Researcher: The target is the STAS domain-containing protein from Poribacteria bacterium, and the binder is a nanobody. These are the starting sequences.
Target: MTTTIRLAGGVPILEPKGKIIGPTGDQLKERLVSEIADAQTSCVLINFEHVYRIDSTGMGALVMVYIEVKRRGGRIGIINVGTKIRSLIVRTQLITLFQYFQDEDAAVAALSNIVNENKPYVQS
Starting binder: EVQLVESGGGLVQPGGSLRLSCAASGRTSSLFNMAWFRQAPGQEREFVAGILILFRVTLYADSVRGRFTNSRDNSKNTLYLQMNSLRAEDTAVYYCAAAVKAPNLEYESPSFYAYWGQGTLVTVSS

Modelled complex:
Amino acid sequence: MTTTIRLAGGVPILEPKGKIIGPTGDQLKERLVSEIADAQTSCVLINFEHVYRIDSTGMGALVMVYIEVKRRGGRIGIINVGTKIRSLIVRTQLITLFQYFQDEDAAVAALSNIVNENKPYVQS
Amino acid sequence: EVQLVESGGGLVQPGGSLRLSCAASGRTSSLFNMAWFRQAPGQEREFVAGILILFRVTLYADSVRGRFTNSRDNSKNTLYLQMNSLRAEDTAVYYCAAAVKAPNLEYESPSFYAYWGQGTLVTVSS
């Protein structure tokens, strides 16, 4: 599994590729927590376009991201979620944790507004 | 049904350590979440640490992060709380709690949990 990371409008955009199962779910969890801390940001966007499969460990990574961004007053956004992964999110009762967007532009516009409002102690 | 039994409480000096155990028995395969809460005299129950079992996510209250370690032995259905660098303000009755409903983010609320132990007293005093 590889993960591409970009920054747009102050929002980290993570693009994992492949299967997020077992140990790769643990690796994703560690990466996401680190990127949120390093970026000093309250929001993150995850693009699922190239994610083939996710299991309970991978879902745990998403929960960790939500908890971290919630502590910072922000949101976790997701785009390009296929019907299978969307169904898993619904069945595990995690649907309300994430904000769904049509595409990256819509997501960055919304999330960057939240980032700008939530700079209480971090220099811009 | 699920039964929870805490052990390991006691008297310890400031800076000391204790390890609490919570043994779960009964229909434990239905558990989704387990947690430690504490209650000091005159206070409401306060979330200390938790685990979202399905997701293998461990969580901590900010007041104990870095000092307490929450862990679970899957083979024994036992939740542990390793408490290091204890201070007087950690004095409380510690409760183990468990939930059978699907995970949600009300995990810090006592009302989320259906099963409770009777508690074990931790006293930190010189």
Which part of the target matters here?

Modeller: A mostly helical face. Its helices supply S56, M59, G60, V63, M64, Y66, I67, K70, T92, L94, T96 and L97, and a loop adds Q93. The middle is largely hydrophobic, with small polar residues such as S56, T92 and T96 among the greasy ones. Both the structures and the verdicts on whether a mutation strengthens, weakens or preserves binding are computed, not measured. Numbering runs straight along each chain.

Researcher: The first trial puts V57Y in CDR2 of the starting binder. How does it fare?

Modeller: V57Y ranks worse than the starting design, which remains the incumbent. Neither version has a pose reliable enough to assign contacts to residue 57. The mutation trades a small hydrophobic side chain for a bulky aromatic one with a hydroxyl, and that added size may be hard to accommodate.

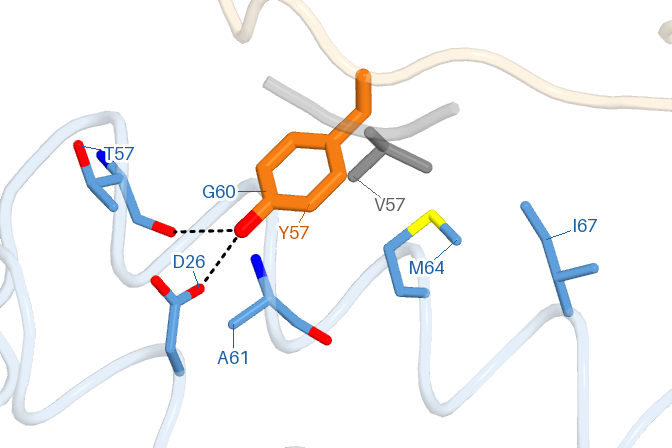
Binder mutation V57Y, with the old side chain in gray, the new one in orange and target residues including G60, M64 and I67 in blue. These views use one predicted model apiece and draw its polar contacts as dashes; a bond that most other predictions lack is treated as absent in the text.

Researcher: Next, two CDR3 mutations together on the same incumbent: L105Y and Y107M.

Modeller: The pair is predicted to bind worse, so neither is kept. L105Y turns an aliphatic side chain into a polar-edged aromatic one, while Y107M does roughly the reverse. The poses are too uncertain to say what either residue touches, and the trial can't separate their effects.

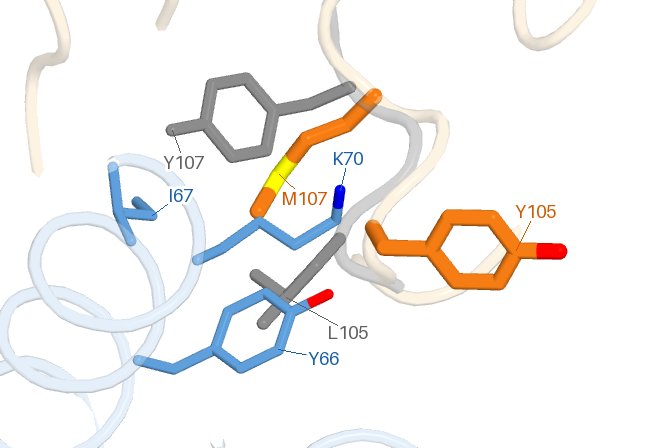
Binder mutations L105Y and Y107M near target residues Y66, I67 and K70.

Researcher: Back to CDR2, with V57W.

Modeller: V57W also scores below the incumbent, and V57 stays. There is still no dependable pose to read. Tryptophan, like tyrosine, is far larger than valine, so bulk is a plausible common problem at this position.

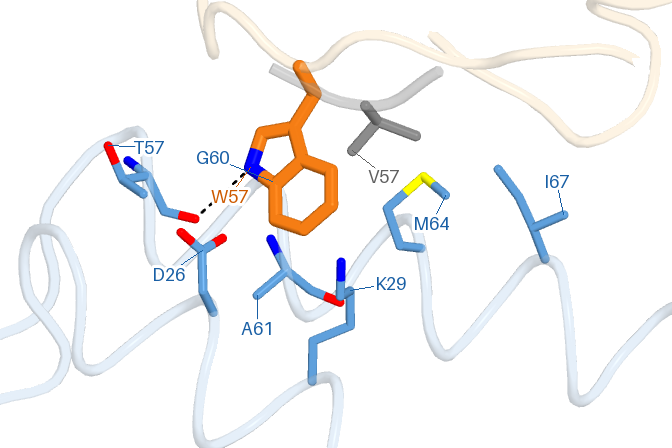
Binder mutation V57W near target residues including G60, M64 and I67.

Researcher: The next trial is a single CDR3 mutation, P110L.

Modeller: P110L is expected to be a stronger binder, and it becomes the incumbent. L110 makes no lasting contact with the target, so the benefit isn't visible at the interface. Proline restricts the backbone and leucine doesn't, so the loop may settle more favorably; that is only an inference.

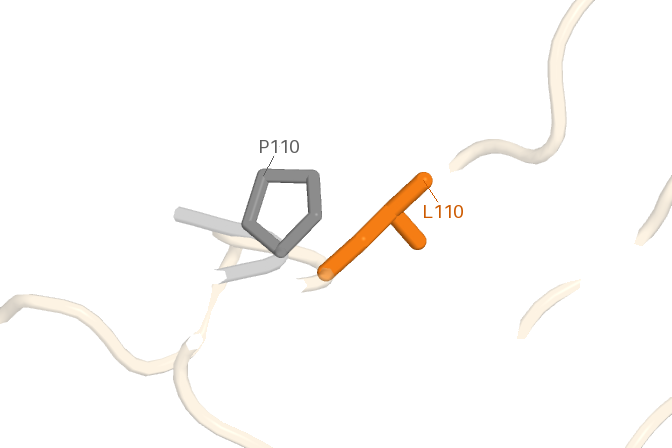
Binder mutation P110L in CDR3, with no target residue close enough to be drawn.

Researcher: On top of P110L, three mutations go in at once: S29D in CDR1, L54Q in CDR2 and S109R in CDR3.

Modeller: Together they rank better, and all three are carried forward. Only residue 54 meets the target directly. L54 rests against the target's S56 and also hydrogen-bonds to it through its backbone; Q54 keeps the backbone bond but loses the side-chain packing. A polar side chain may simply be more at ease than leucine beside a serine. Elsewhere, the binder's Y107 now packs against I67. D29 and R109 have no stable contacts, and the gain can't be assigned to any one of the three.

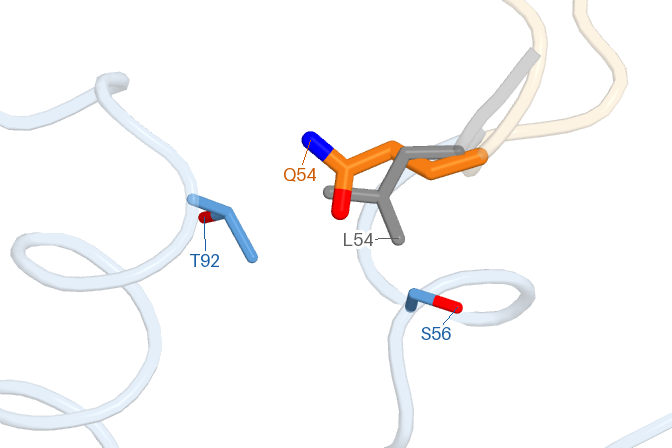
Binder mutation L54Q near target residues S56 and T92.

Researcher: Now N33L in CDR1 with A114D in CDR3.

Modeller: This pair is predicted to be helpful and joins the incumbent. Neither residue touches the target for long, before or after. The contacts shift elsewhere: the backbone of V100 gains a hydrogen bond to Q93, while Q54 loses its backbone bond to S56 and Y107 leaves I67. That mixed exchange doesn't explain the improvement, nor does it show which mutation matters.

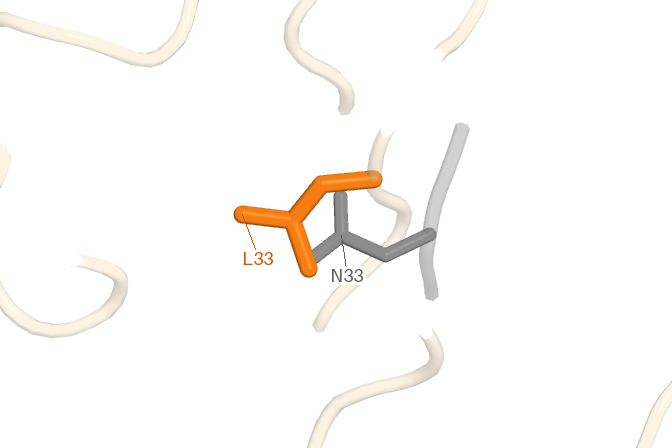
Binder mutation N33L in CDR1, with no target residue close enough to be drawn.

Researcher: Next, two phenylalanines change together: F32Q in CDR1 and F55Q in CDR2.

Modeller: The double mutant scores far below the incumbent, and both phenylalanines stay. In the incumbent, F32 packs against Q93, while F55 covers M59, G60, V63, T92 and L94. With glutamine at both positions, the model no longer settles on a reliable pose. Glutamine is polar and has no ring, a likely poor replacement on a hydrophobic patch, though the two losses can't be weighed separately.

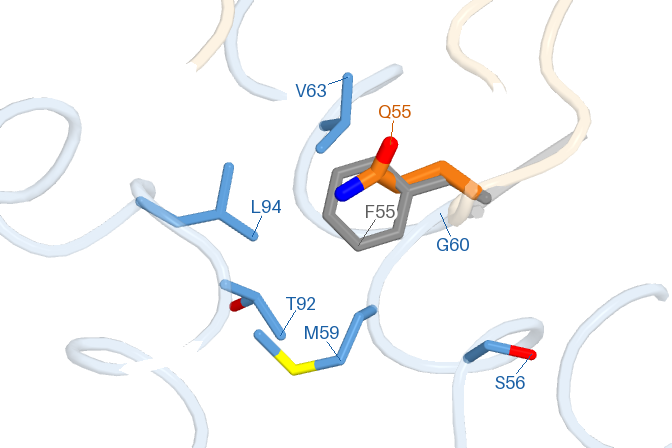
Binder mutation F55Q near target residues including M59, G60, V63 and L94.

Researcher: Then N104R and L105W, neighbors in CDR3.

Modeller: The pair is predicted to bind much worse, so N104 and L105 remain. N104 hydrogen-bonds to Y66 through its backbone and also to T96; R104 keeps only a slight contact with T96. W105 actually reaches more of the target than L105 did, moving from Y66 and L97 to V63, L94 and L97, with a backbone hydrogen bond to K70. The binder's D62 also gains a salt bridge with the target's R71. Against that, F55 leaves V63 and V100 loses its bond to Q93. The larger, charged R104 may fit poorly where a small polar residue sat, but W105 could share the blame.

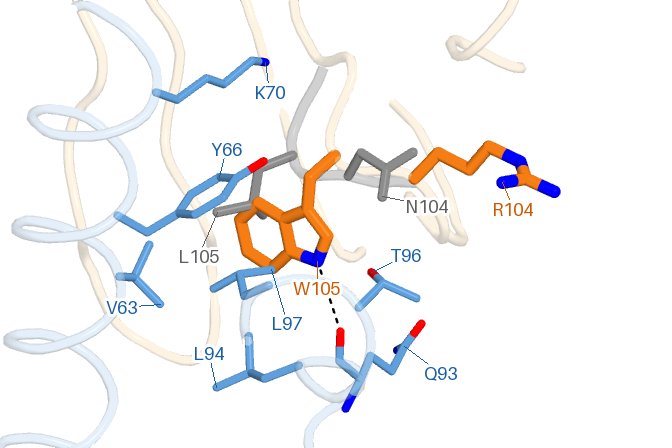
Binder mutations N104R and L105W near target residues including V63, Y66, T96 and L97.

Researcher: A single CDR2 mutation follows: I53P.

Modeller: I53P ranks better and becomes part of the incumbent. Residue 53 has no lasting target contact in either version. Around it, F32 now reaches L94 while F55 gives up V63. Proline stiffens the backbone, which may favor a useful loop shape, but the contacts alone don't settle the matter.

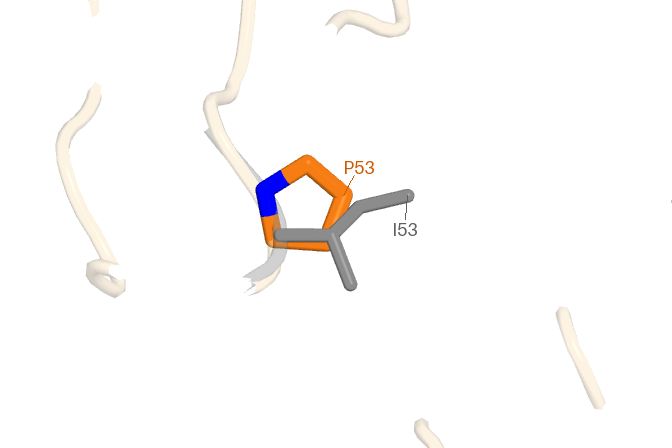
Binder mutation I53P in CDR2, with no target residue close enough to be drawn.

Researcher: What about R56S, also in CDR2?

Modeller: R56S is predicted to be harmless, ranking about level with the incumbent, which keeps R56. Neither side chain holds on to the target, so removing the positive charge has little direct consequence in the model.

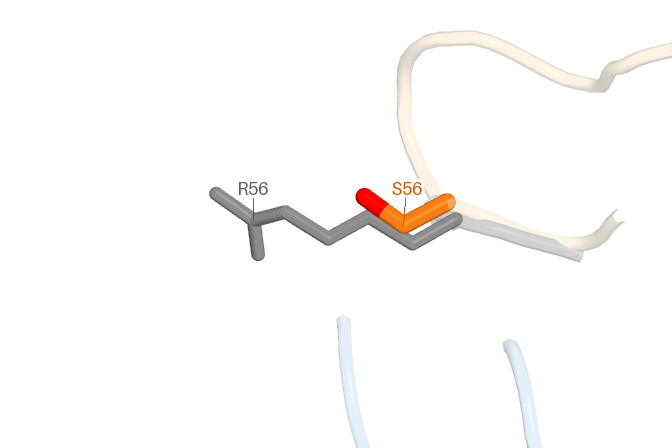
Binder mutation R56S in CDR2, with no target residue close enough to be drawn.

Researcher: Next come T58K in CDR2 and F112Y in CDR3, together.

Modeller: Predicted binding is essentially unchanged, and neither mutation is adopted. Both positions lack steady target contacts before and after. That fits the result, although two small opposing effects could also cancel.

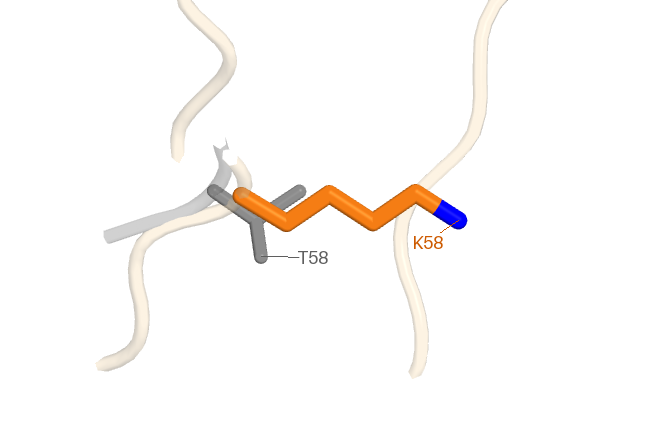
Binder mutation T58K in CDR2, with no target residue close enough to be drawn.

Researcher: And R56S combined with F112Y?

Modeller: This combination scores on a par with the incumbent, which stays as it is. Serine shortens residue 56 and removes its charge; tyrosine adds a hydroxyl at 112. Neither position has a stable hold on the target to lose.

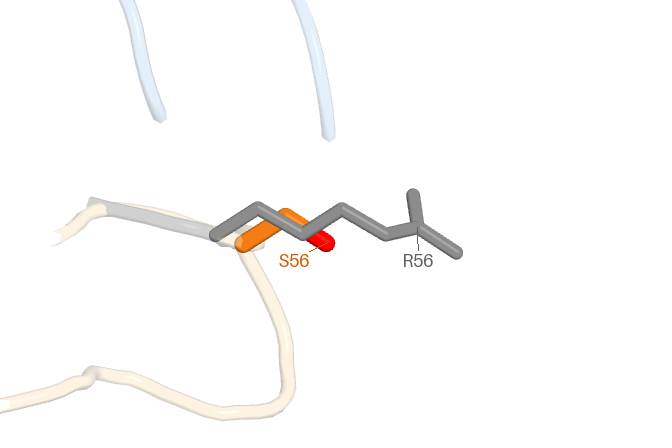
Binder mutation R56S, here combined with F112Y, with no target residue close enough to be drawn.

Researcher: Three mutations in the next trial: F32Y in CDR1, F55L in CDR2 and A102R in CDR3.

Modeller: The triple mutant ranks far worse, and none of it is kept. F32 packs against Q93 and L94, F55 covers M59, G60, T92 and L94, and A102 only grazes Q93. After the changes, no reliable pose remains. Leucine is hydrophobic but lacks the broad ring of phenylalanine, so greasiness alone may not be enough at 55. Y32 and R102 could contribute too.

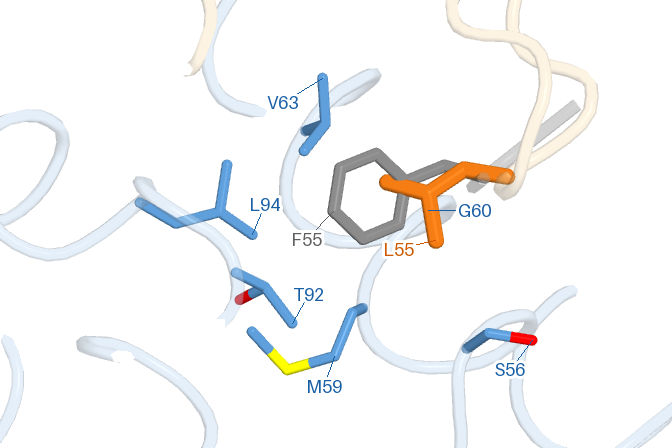
Binder mutation F55L near target residues including M59, G60, T92 and L94.

Researcher: Now F55H in CDR2 with L105Y in CDR3.

Modeller: This pair is expected to be a far weaker binder; F55 and L105 stay. F55 still covers M59, G60, T92 and L94, while L105 packs against V63, Y66, I67 and L97. Neither replacement has a dependable pose. Both bring polarity to a hydrophobic contact, a plausible joint cause, but the trial doesn't divide the damage between them.

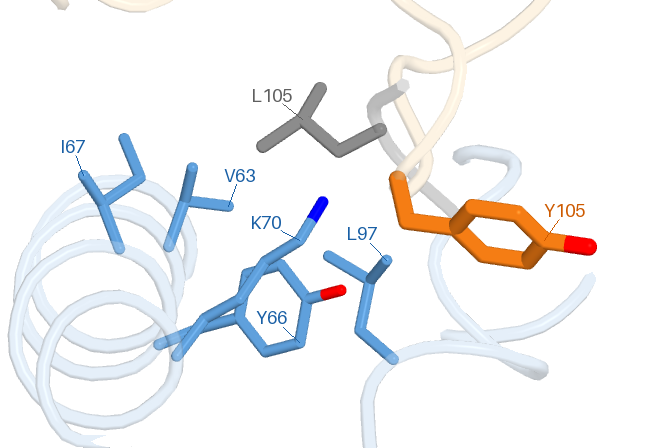
Binder mutation L105Y near target residues including V63, Y66, I67 and L97.

Researcher: Next, V57H and L59V, both in CDR2.

Modeller: Together they score far below the incumbent and are dropped. V57 packs against G60, V63 and M64, whereas H57 keeps only M64. L59 rests on I67, and the shorter V59 hardly reaches it. F55 regains V63, but F32 loses L94. Histidine is more polar than valine, and valine is smaller than leucine, so both swaps probably weaken hydrophobic contact.

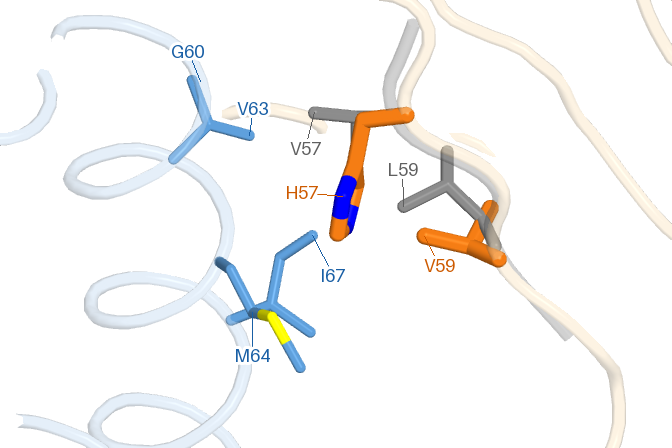
Binder mutations V57H and L59V near target residues G60, V63, M64 and I67.

Researcher: Then Q54A and L59R in CDR2, with L105T in CDR3.

Modeller: The trio is predicted to bind much worse, so all three original residues remain. Q54 packs against T92, L59 against I67, and L105 against V63, Y66, I67 and L97. None of the replacements has a trustworthy pose. Each swap gives up side-chain size or hydrophobic character, which likely costs packing, but the individual shares are unknown.

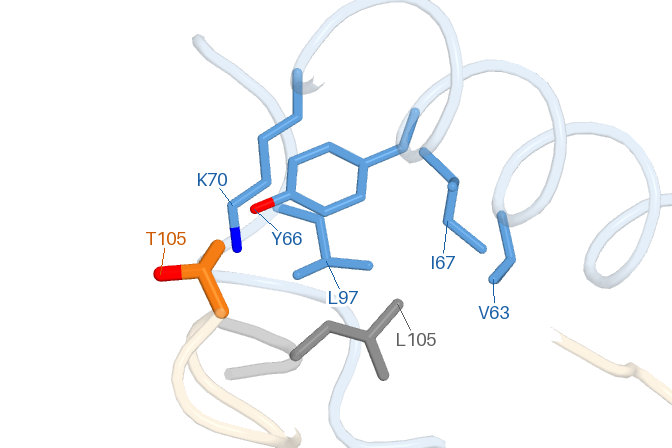
Binder mutation L105T near target residues including V63, Y66, I67 and L97.

Researcher: And F112Y alone?

Modeller: F112Y is predicted to be harmless, about equal to the incumbent, and F112 is retained. With no steady target contact on either side of the change, the extra hydroxyl has no evident role at the interface.

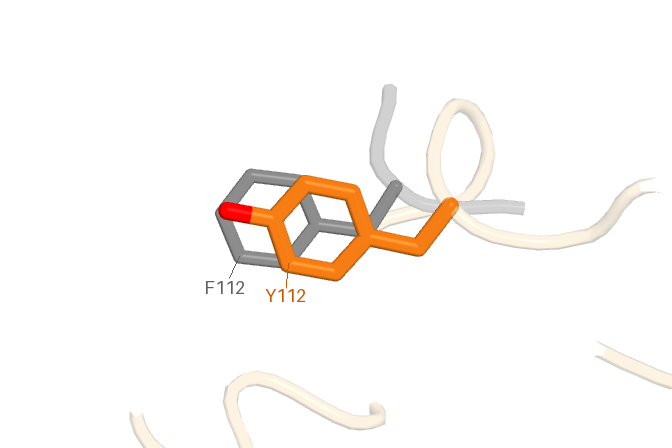
Binder mutation F112Y in CDR3, with no target residue close enough to be drawn.

Researcher: Which design stands at the end, and what does it carry?

Modeller: The best design is the incumbent set by I53P. It combines P110L, S29D, L54Q, S109R, N33L, A114D and I53P, and ranks far better than the starting binder. Confidence in its modelled interface is moderate.
Final binder: EVQLVESGGGLVQPGGSLRLSCAASGRTDSLFLMAWFRQAPGQEREFVAGILPQFRVTLYADSVRGRFTNSRDNSKNTLYLQMNSLRAEDTAVYYCAAAVKAPNLEYERLSFYDYWGQGTLVTVSS

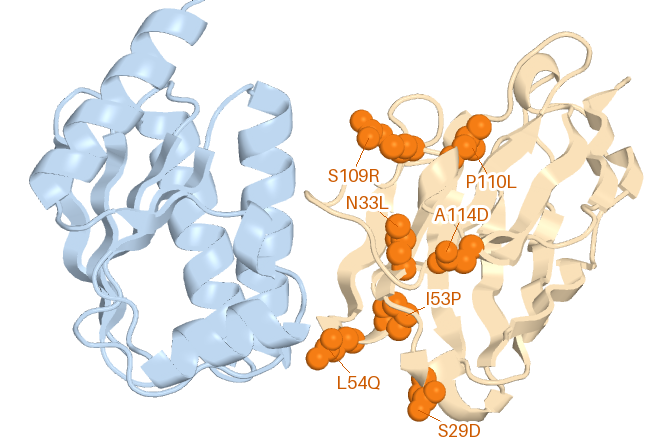
The whole final complex, with the target in pale blue, the binder in pale orange and the side chains that differ from the start as orange spheres.

Researcher: What does this target want from a binder?

Modeller: The predictions favor a hydrophobic core with a few polar contacts around it. F55 is central, lying over M59, G60, T92 and L94; glutamine, leucine and histidine all appear in losing combinations there, so a large hydrophobic aromatic looks preferable. F32 supports it at Q93 and L94. L105 suits the pocket of V63, Y66, I67 and L97, and none of tyrosine, tryptophan or threonine appears in an improved design. L59 fills a smaller role on I67.

At 57, keep a compact hydrophobic residue facing G60, V63 and M64: tyrosine and tryptophan each rank worse alone, and histidine does so in company. Q54 against T92, and N104 bonding to Y66 and T96, favor uncharged polar side chains, though only grouped mutations test them. V100 contributes through its backbone bond to Q93.

Avoid placing polar or charged side chains in the hydrophobic core. Away from it, P110L and I53P each help alone without touching the target, so loop positions deserve testing too, while R56S and F112Y change little. Whether any of these designs truly binds remains unknown.